A single tryptophan, the only one in the target's sequence, lies in a loop at the edge of the binding site on this bacterial cupin type-2 domain-containing protein. The site also takes in strands rich in histidines and charged residues, and a short helix. The binder is a nanobody of 120 residues, numbered sequentially along the chain rather than by an antibody scheme. Every structure and outcome described here is computed, not measured.

Target sequence: MDKYLITREEIDTLTGISKTHFLNDNAKRSNKSLGDLTGLTGFGFHIIEVEPGRESSEFHKHYHEDECVYVLEGEATAKIGAHSYSIKAGDFIGYRAGGQAHSIENTGDTTLKCIVVGQRLDHDVGDYPNLQKRIYRQQGLPWNLVDIAAISEPKAGKKV

Starting nanobody: QVQLQESGGGLVQPGGSLRLSCAASGSSISDYTMGWYRQAPGKQREQVATIGPLGHTKYADSVKGRFTISRDNAKNTVYLQMNSLKPEDTAVYYCNARLDSSPDWPEESWGQGTQVTVSS

Predicted structure:
Amino acid sequence: MDKYLITREEIDTLTGISKTHFLNDNAKRSNKSLGDLTGLTGFGFHIIEVEPGRESSEFHKHYHEDECVYVLEGEATAKIGAHSYSIKAGDFIGYRAGGQAHSIENTGDTTLKCIVVGQRLDHDVGDYPNLQKRIYRQQGLPWNLVDIAAISEPKAGKKV
Amino acid sequence: QVQLQESGGGLVQPGGSLRLSCAASGSSISDYTMGWYRQAPGKQREQVATIGPLGHTKYADSVKGRFTISRDNAKNTVYLQMNSLKPEDTAVYYCNARLDSSPDWPEESWGQGTQVTVSS
């Protein structure tokens, strides 16, 4: 089946896939990954749901991939760098690559529903600042998660 | 977490055919985008073919018309039918399962690979 259109009625019948983040037991959300279902490869497009008290992800940043969020329903708190912001239906957040780390906690009393879009490049690096970990993703290689304290920063060559 | 095991590789003459299988366990593949990748010695791993959860397929230009990817979700298995094989198809072939529902990045699983050798 060469499917391009998923109707609202079809989307409403999707169960979605619930996941807990591998670094944060409170970061639990469901995803309807519409980009995958229609064969998109350049970016992910998801409708997510986050229950009250849960987080959308572990606090993180991408070095190369842009990400953005549009709030469809509900209210929440977005943490971006050192600041917290109240967000609600109709709000948009652009998480530019190389920007500040971010996460969303559903501090409201109803389900938070968002559209999340993120680039899918062949390579990305991310930081989890609260955990002092870095993740490396390269097409064709397994994910590498390392403690930042274990990383060496050698200089290129020695001048003669 | 899904585990993947490839089979069906071997030695074949140019112009011959092989069918690779990728058996999945641990989870159903029905929501996954499944794929076949290959790596020849000294080269980077490259995408050969993918098949989405709704049957959407994509092929590398070098294999279009010769290779066909298919899936049987009831058997939790993905296949690569390789026809009109050429020496340049010689590589280790890897099965891949990708699920773009993780919070930060798509989840991926890889098989251990199966060798395909097309003798000149």

In the starting model, the binder's CDR1 rests on target Ile17, and CDR2 on target Leu37. CDR3 reaches furthest, running past the target's His46, His60 and His62 to that tryptophan, Trp143.

## Variant 1: P103F

P103F, in CDR3, is predicted to weaken binding. The binder's Pro103 rests against target His21, whereas phenylalanine lies among target Ser57, His60, Val69, Tyr95 and Val116. The pose shifts, and binder Asp100 loses its backbone hydrogen bonds to target Ser33 and Asp36. Accommodating the ring may cost more than its packing returns.

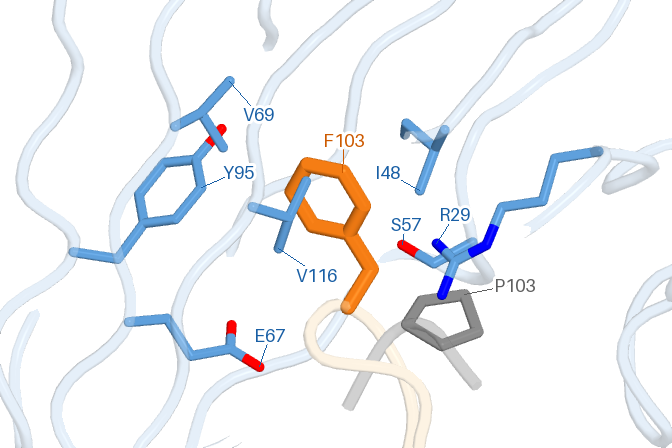
P103F near target Ser57, Val69, Tyr95 and Val116, with the old binder laid onto the new pose, the old side chain gray, the new one orange and target residues blue. In every panel, a dashed line is a polar contact in that particular model; the description keeps to bonds found in a majority of the models.

## Variant 2: S101P and E107D

With S101P and E107D, predicted affinity falls. The binder's Ser101 packs against target Ile17 and Asn31 and bonds to the latter through its backbone, but proline, which lacks an amide hydrogen, keeps no stable contact. The shorter Asp107 gives up the salt bridge to target Lys19. The pose also moves, and either mutation could be responsible.

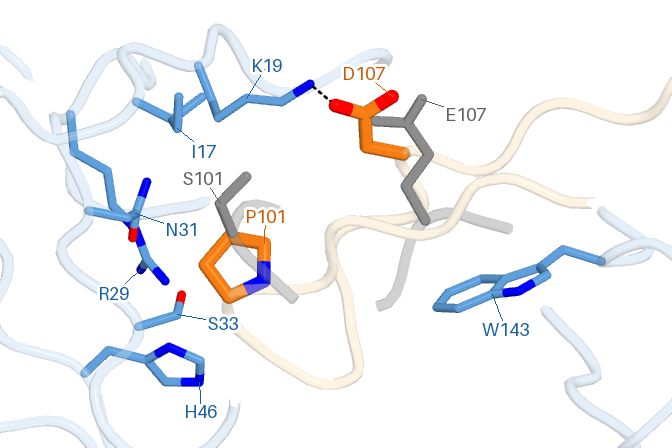
S101P and E107D, with target Ile17, Lys19 and Asn31.

## Variant 3: W105G

W105G is predicted to be neutral. The binder's Trp105 packs against target His62, Ile135, Arg137 and Trp143 and hydrogen-bonds to Glu65 and Asp124, while glycine hardly reaches the target. New contacts from binder Pro106 and Glu107 to target Trp143 may compensate. The starting nanobody remains the best design so far.

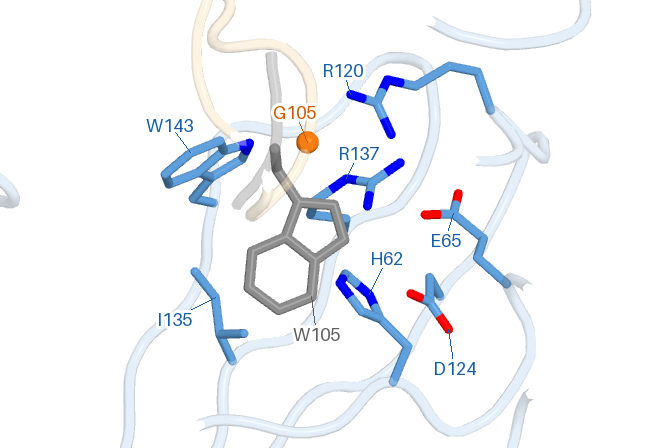
W105G, with target His62, Glu65, Asp124, Ile135 and Trp143.

## Variant 4: P103I and P106M

Together, P103I and P106M are expected to reduce affinity sharply. The binder's two prolines previously lay against target His21 and Arg120, respectively, and the variant cannot be placed reliably. Proline restricts the backbone, so replacing both may leave CDR3 too flexible.

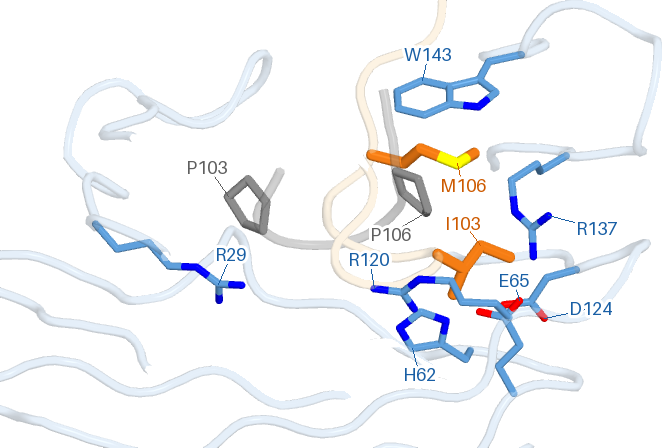
P103I and P106M laid onto the earlier pose, near target Arg29, His62 and Arg120.

## Variant 5: D31W, K58R and W105G

The combination of D31W, K58R and W105G is predicted to strengthen binding. In CDR1, Asp31 touches only target Ile17. Tryptophan spreads across target Leu14, Ile17, Lys32, Ser33 and Leu37 and hydrogen-bonds to the backbone of Thr15, which suits a broad, largely nonpolar patch. The binder's Arg58 finds no lasting partner, and Gly105 again sheds the old tryptophan's contacts.

Trp31 is the likeliest source of the gain, although this variant does not isolate it. All three mutations are carried forward, in a shifted pose that sets binder Pro103 against target Ser57 and His60.

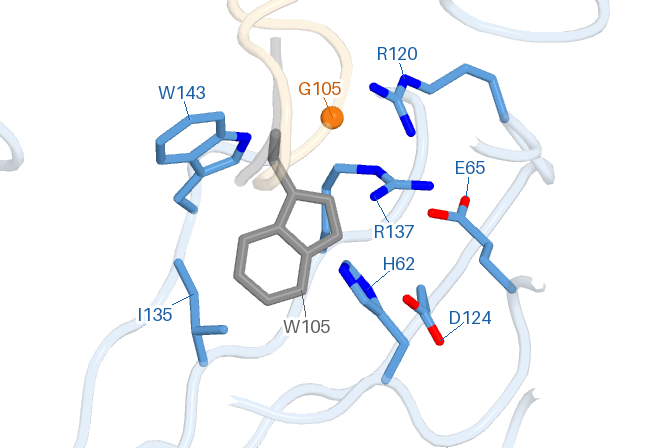
W105G, one of this variant's mutations, with target His62, Arg137 and Trp143.

## Variant 6: P103Y

P103Y is predicted to be strongly deleterious. Besides its packing, the binder's Pro103 makes a backbone hydrogen bond to target His62, whereas the tyrosine variant has no dependable pose. As with phenylalanine, a large ring may be a poor substitute for a compact residue that holds the loop's shape.

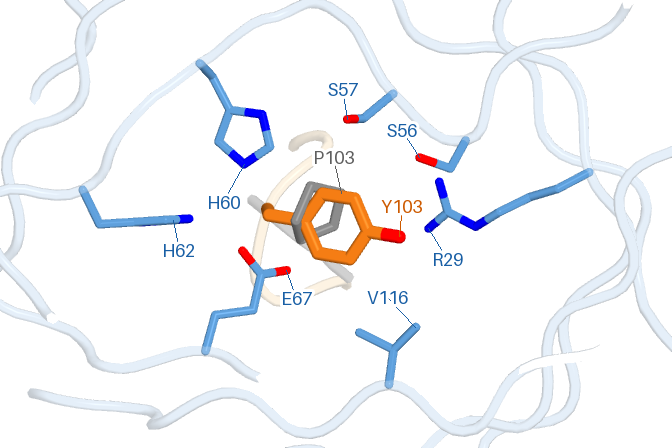
P103Y, with target Ser57, His60, His62 and Glu67.

## Variant 7: P103W, D104I and G105E

Predicted affinity falls steeply with P103W, D104I and G105E. The binder's Trp103 extends to target Arg29, Glu67 and Val116, and Glu105 forms a salt bridge with that arginine. However, Ile104 cannot make the side-chain hydrogen bonds of Asp104 to target His21 and Tyr128, and binder Ser102 loses its bonds to Arg29. The new contacts apparently fail to replace this polar network.

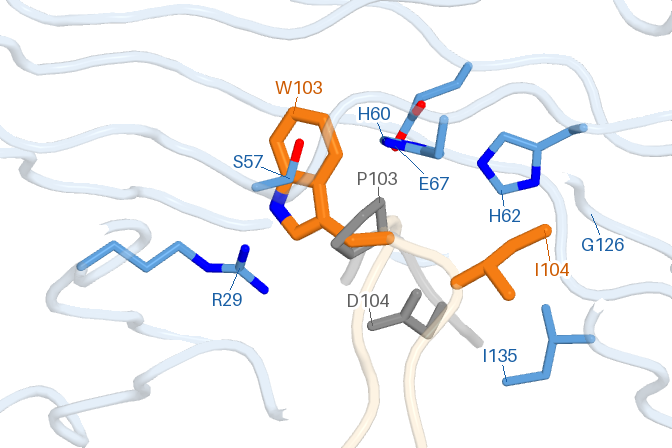
D104I and P103W, with target Arg29, His60, His62, Glu67 and Ile135.

## Variant 8: L99N and D100H

The variant carrying L99N and D100H is inferior by the score. Asparagine largely forfeits the packing of binder Leu99 on target Ile17. The binder's Asp100 hydrogen-bonds to target His46 and forms a salt bridge with Arg120, and histidine keeps neither interaction, despite making other hydrogen bonds to Asp36 and Arg120. Both the lost nonpolar contact and the lost charge could matter.

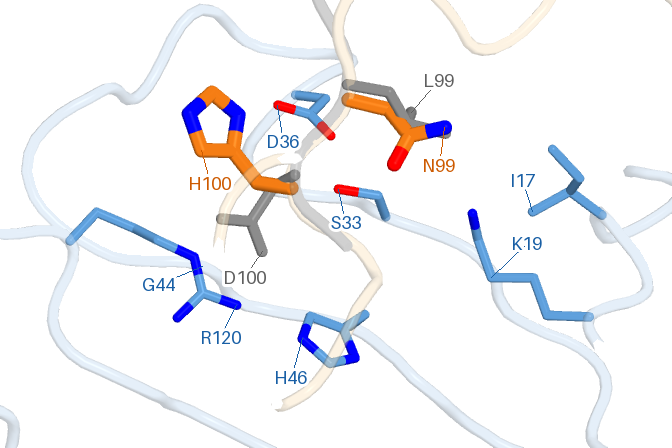
D100H and L99N, with target Ile17, Asp36, His46 and Arg120.

## Variant 9: T33N, P53I and P103Y

T33N, P53I and P103Y are predicted to weaken binding greatly. Beforehand, binder Thr33 grazes target Asp36, and Pro53 lies on Asp36 and Leu37. Afterwards no reliable pose emerges. Since P103Y has this effect alone, little can be learned about the other two mutations.

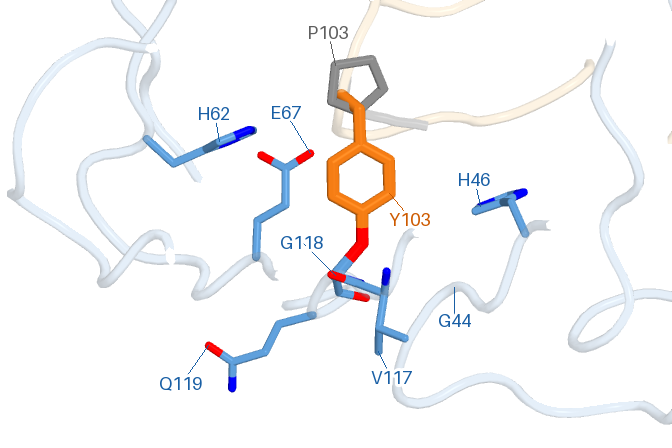
P103Y, with target His46, His62 and Glu67.

## Variant 10: P53K, P103L and D104G

A large loss of affinity is expected from P53K, P103L and D104G. The complex is too uncertain to assign new contacts. The mutations remove the binder's prolines at the target's helix and beside His60, along with the carboxylate that bonds to target His21 and Tyr128. Their effects cannot be separated.

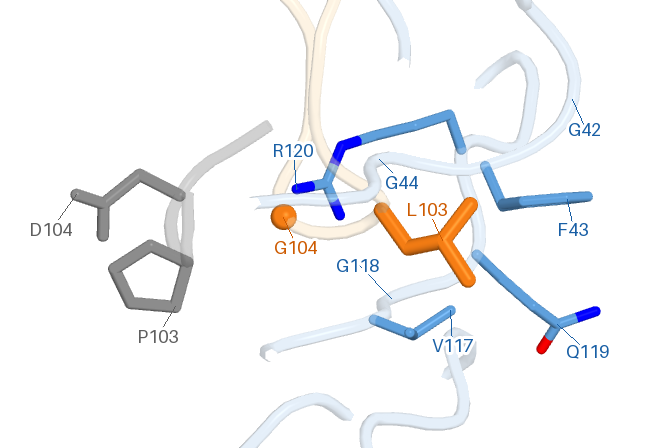
P103L and D104G laid onto the earlier pose, near target Phe43, Val117 and Arg120.

## Variant 11: T33V and G52A

T33V with G52A is expected to enhance affinity. Valine exchanges threonine's hydroxyl for a methyl group and packs against target Asp36, while the binder's Ala52 brushes target residues 36 to 39, where glycine had no regular contact. Nearby, binder Leu54 gains packing on target Ile6 and a backbone-to-backbone hydrogen bond with Leu37. These small changes seem to seat the binder more closely on the helix, and both are retained.

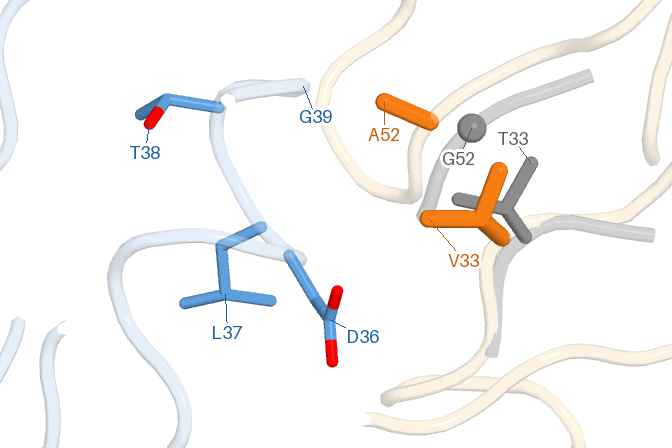
G52A and T33V, with target Asp36, Leu37, Thr38 and Gly39.

## Variant 12: A52I

A52I leaves predicted affinity essentially unchanged. Isoleucine turns alanine's light touch into packing on target Thr38 and Gly39. There appears to be room for a larger side chain but little reward for it, and alanine stays.

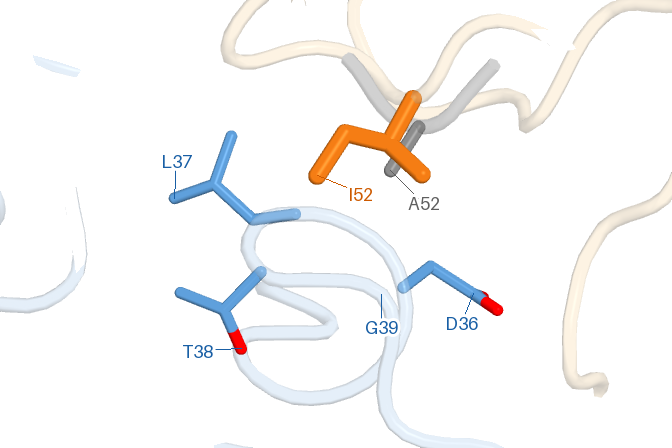
A52I, with target Leu37, Thr38 and Gly39.

## Variant 13: P106Y

By the score, P106Y is level with the best design so far. Tyrosine keeps proline's packing on target Arg120 and its backbone bond to Trp143, and trades contact with Arg137 for a hydrogen bond to the backbone of target Thr41. This proline thus seems replaceable, although the mutation is not adopted.

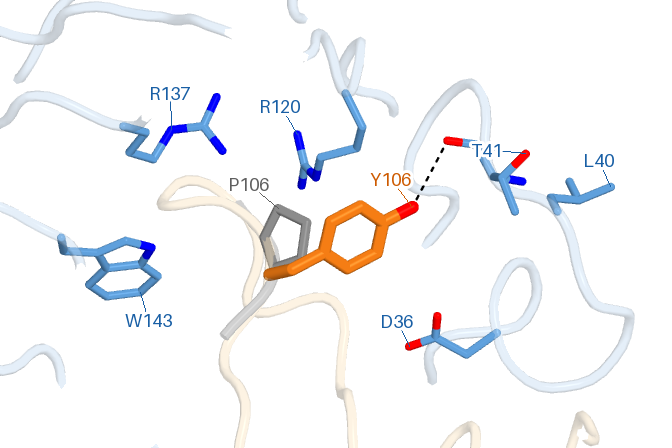
P106Y, with target Thr41, Arg120, Arg137 and Trp143.

## Variant 14: D100K and D104S

D100K and D104S are predicted to be highly deleterious. No credible pose remains once both acidic side chains are gone. Lysine would bring a positive charge to the former salt bridge with target Arg120, and serine may be too short to reach target His21 and Tyr128.

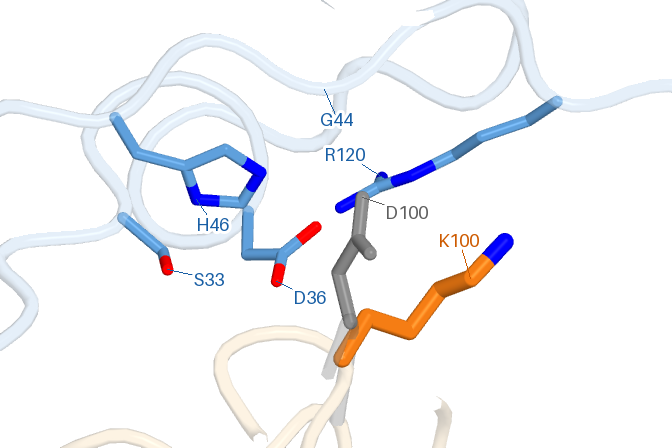
D100K, with target Asp36, His46 and Arg120.

## Variant 15: P53L and D104L

Binding is predicted to weaken with P53L and D104L. The binder's Leu53 covers target Asp36 and Leu37 as proline does, but neighbouring Leu54 loses its backbone bond to Leu37. At binder position 104, leucine packs among target Phe22, Tyr128, Ile135 and Trp143 without aspartate's hydrogen bonds to His21 and Tyr128. Either loss of polar contact could account for the decline.

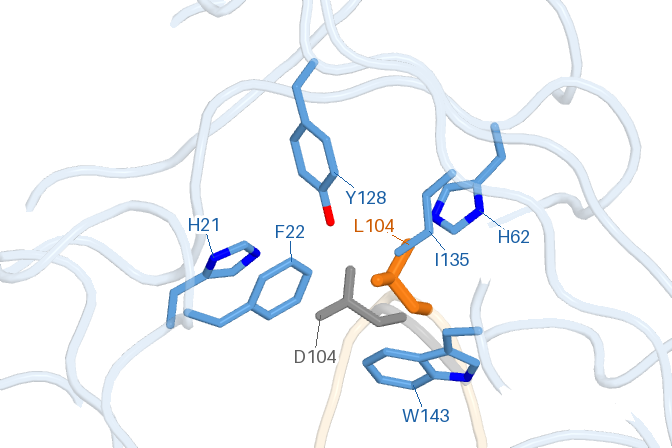
D104L, with target His21, Phe22, Tyr128 and Trp143.

## Variant 16: V33T, L54P and G105L

The variant with V33T, L54P and G105L is far inferior by the score. Threonine gives up valine's packing on target Asp36. Proline cannot donate a backbone hydrogen bond, and the binder's Pro54 loses leucine's main-chain pairing with target Lys3 and Leu37. Binder Leu105 reaches target His21, but the pose shifts and Asp100 parts from target His46. Disruption of CDR2 is a plausible, unproven cause.

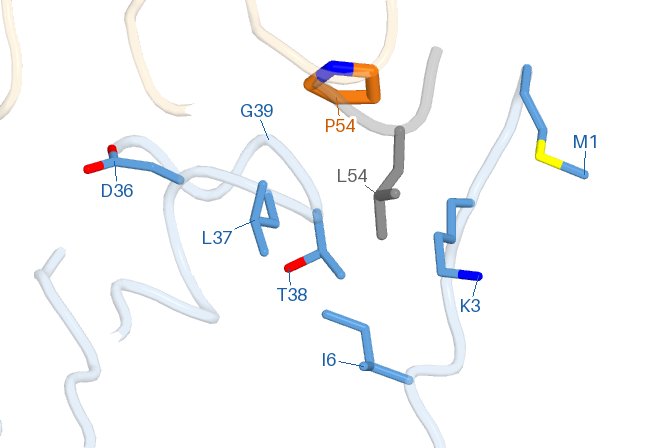
L54P, with target Lys3, Ile6, Leu37, Thr38 and Gly39.

## Variant 17: S101Q

S101Q is predicted to be beneficial. Like serine, glutamine packs on target Trp143, and it adds a hydrogen bond to target Lys19. Because this bond comes from the backbone, the longer side chain may help indirectly by settling the loop. The variant becomes the best design so far.

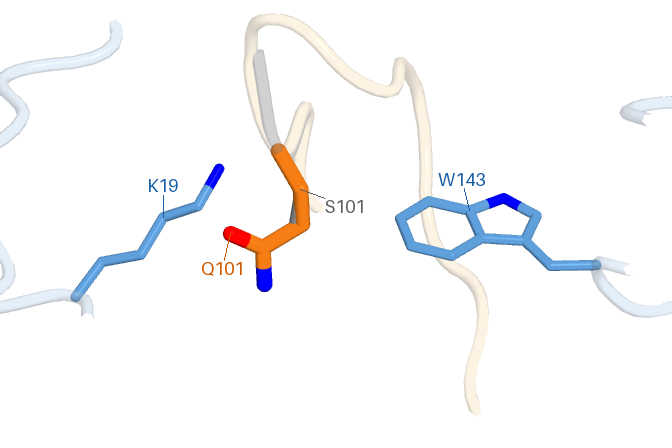
S101Q, with target Lys19 and Trp143.

## Variant 18: W31L

Predicted affinity drops markedly with W31L. Of the patch that tryptophan covers, leucine reaches only target Ile17, and the hydrogen bond to Thr15 disappears. Further away, binder Asp100 and Gln101 lose their bonds to target His46 and Lys19. This single mutation suggests that hydrophobicity alone is insufficient, and that the indole's breadth and hydrogen-bond donor help position the whole binder. Trp31 is kept.

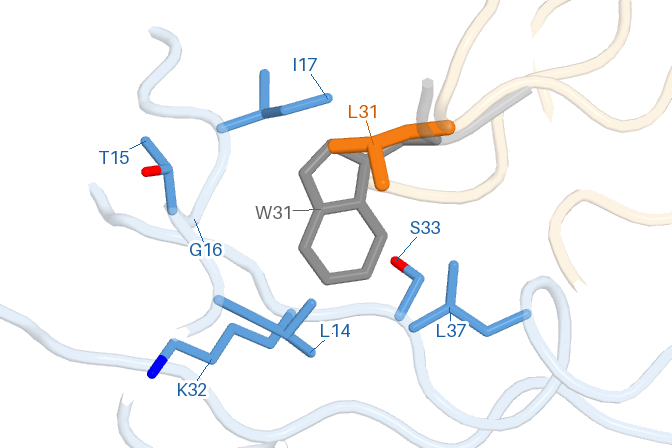
W31L, with target Leu14, Thr15, Ile17, Lys32 and Leu37.

## The resulting design

The best design overall is variant 17, carrying D31W, T33V, G52A, K58R, S101Q and W105G. Its interface is modelled with confidence, and it is predicted to bind far more strongly than the starting nanobody.

Final sequence: QVQLQESGGGLVQPGGSLRLSCAASGSSISWYVMGWYRQAPGKQREQVATIAPLGHTRYADSVKGRFTISRDNAKNTVYLQMNSLKPEDTAVYYCNARLDQSPDGPEESWGQGTQVTVSS

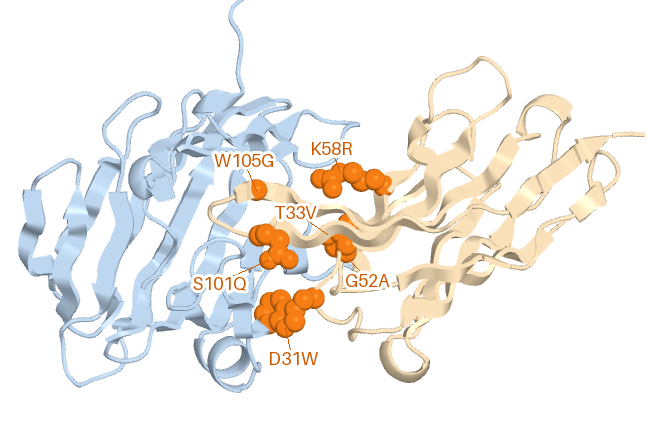
The final complex, with the target pale blue, the binder pale orange and side chains that differ from the start as orange spheres.

## What the target wants from a binder

The predictions favor tryptophan at binder position 31, covering the target's Leu14, Ile17 and Leu37. Along the target's helix they favor nonpolar residues, namely Val33, Pro53, alanine or isoleucine at 52, and Leu54 with its backbone free to hydrogen-bond.

In CDR3 they favor proline at 103, beside target His60, and glutamine over serine at 101. They also favor Asp100 facing target His46 and Arg120, and Asp104 facing target His21 and Tyr128, although these aspartates are only ever replaced alongside other mutations. Position 105 needs no side chain, and 106 accepts proline or tyrosine.

The changes to avoid, on these predictions, are a smaller side chain at 31, an aromatic ring at 103, loss of either aspartate and, less certainly, proline at 54 or 101. Extra packing seems of little value when it disturbs the hydrogen bonds that hold the loops in place.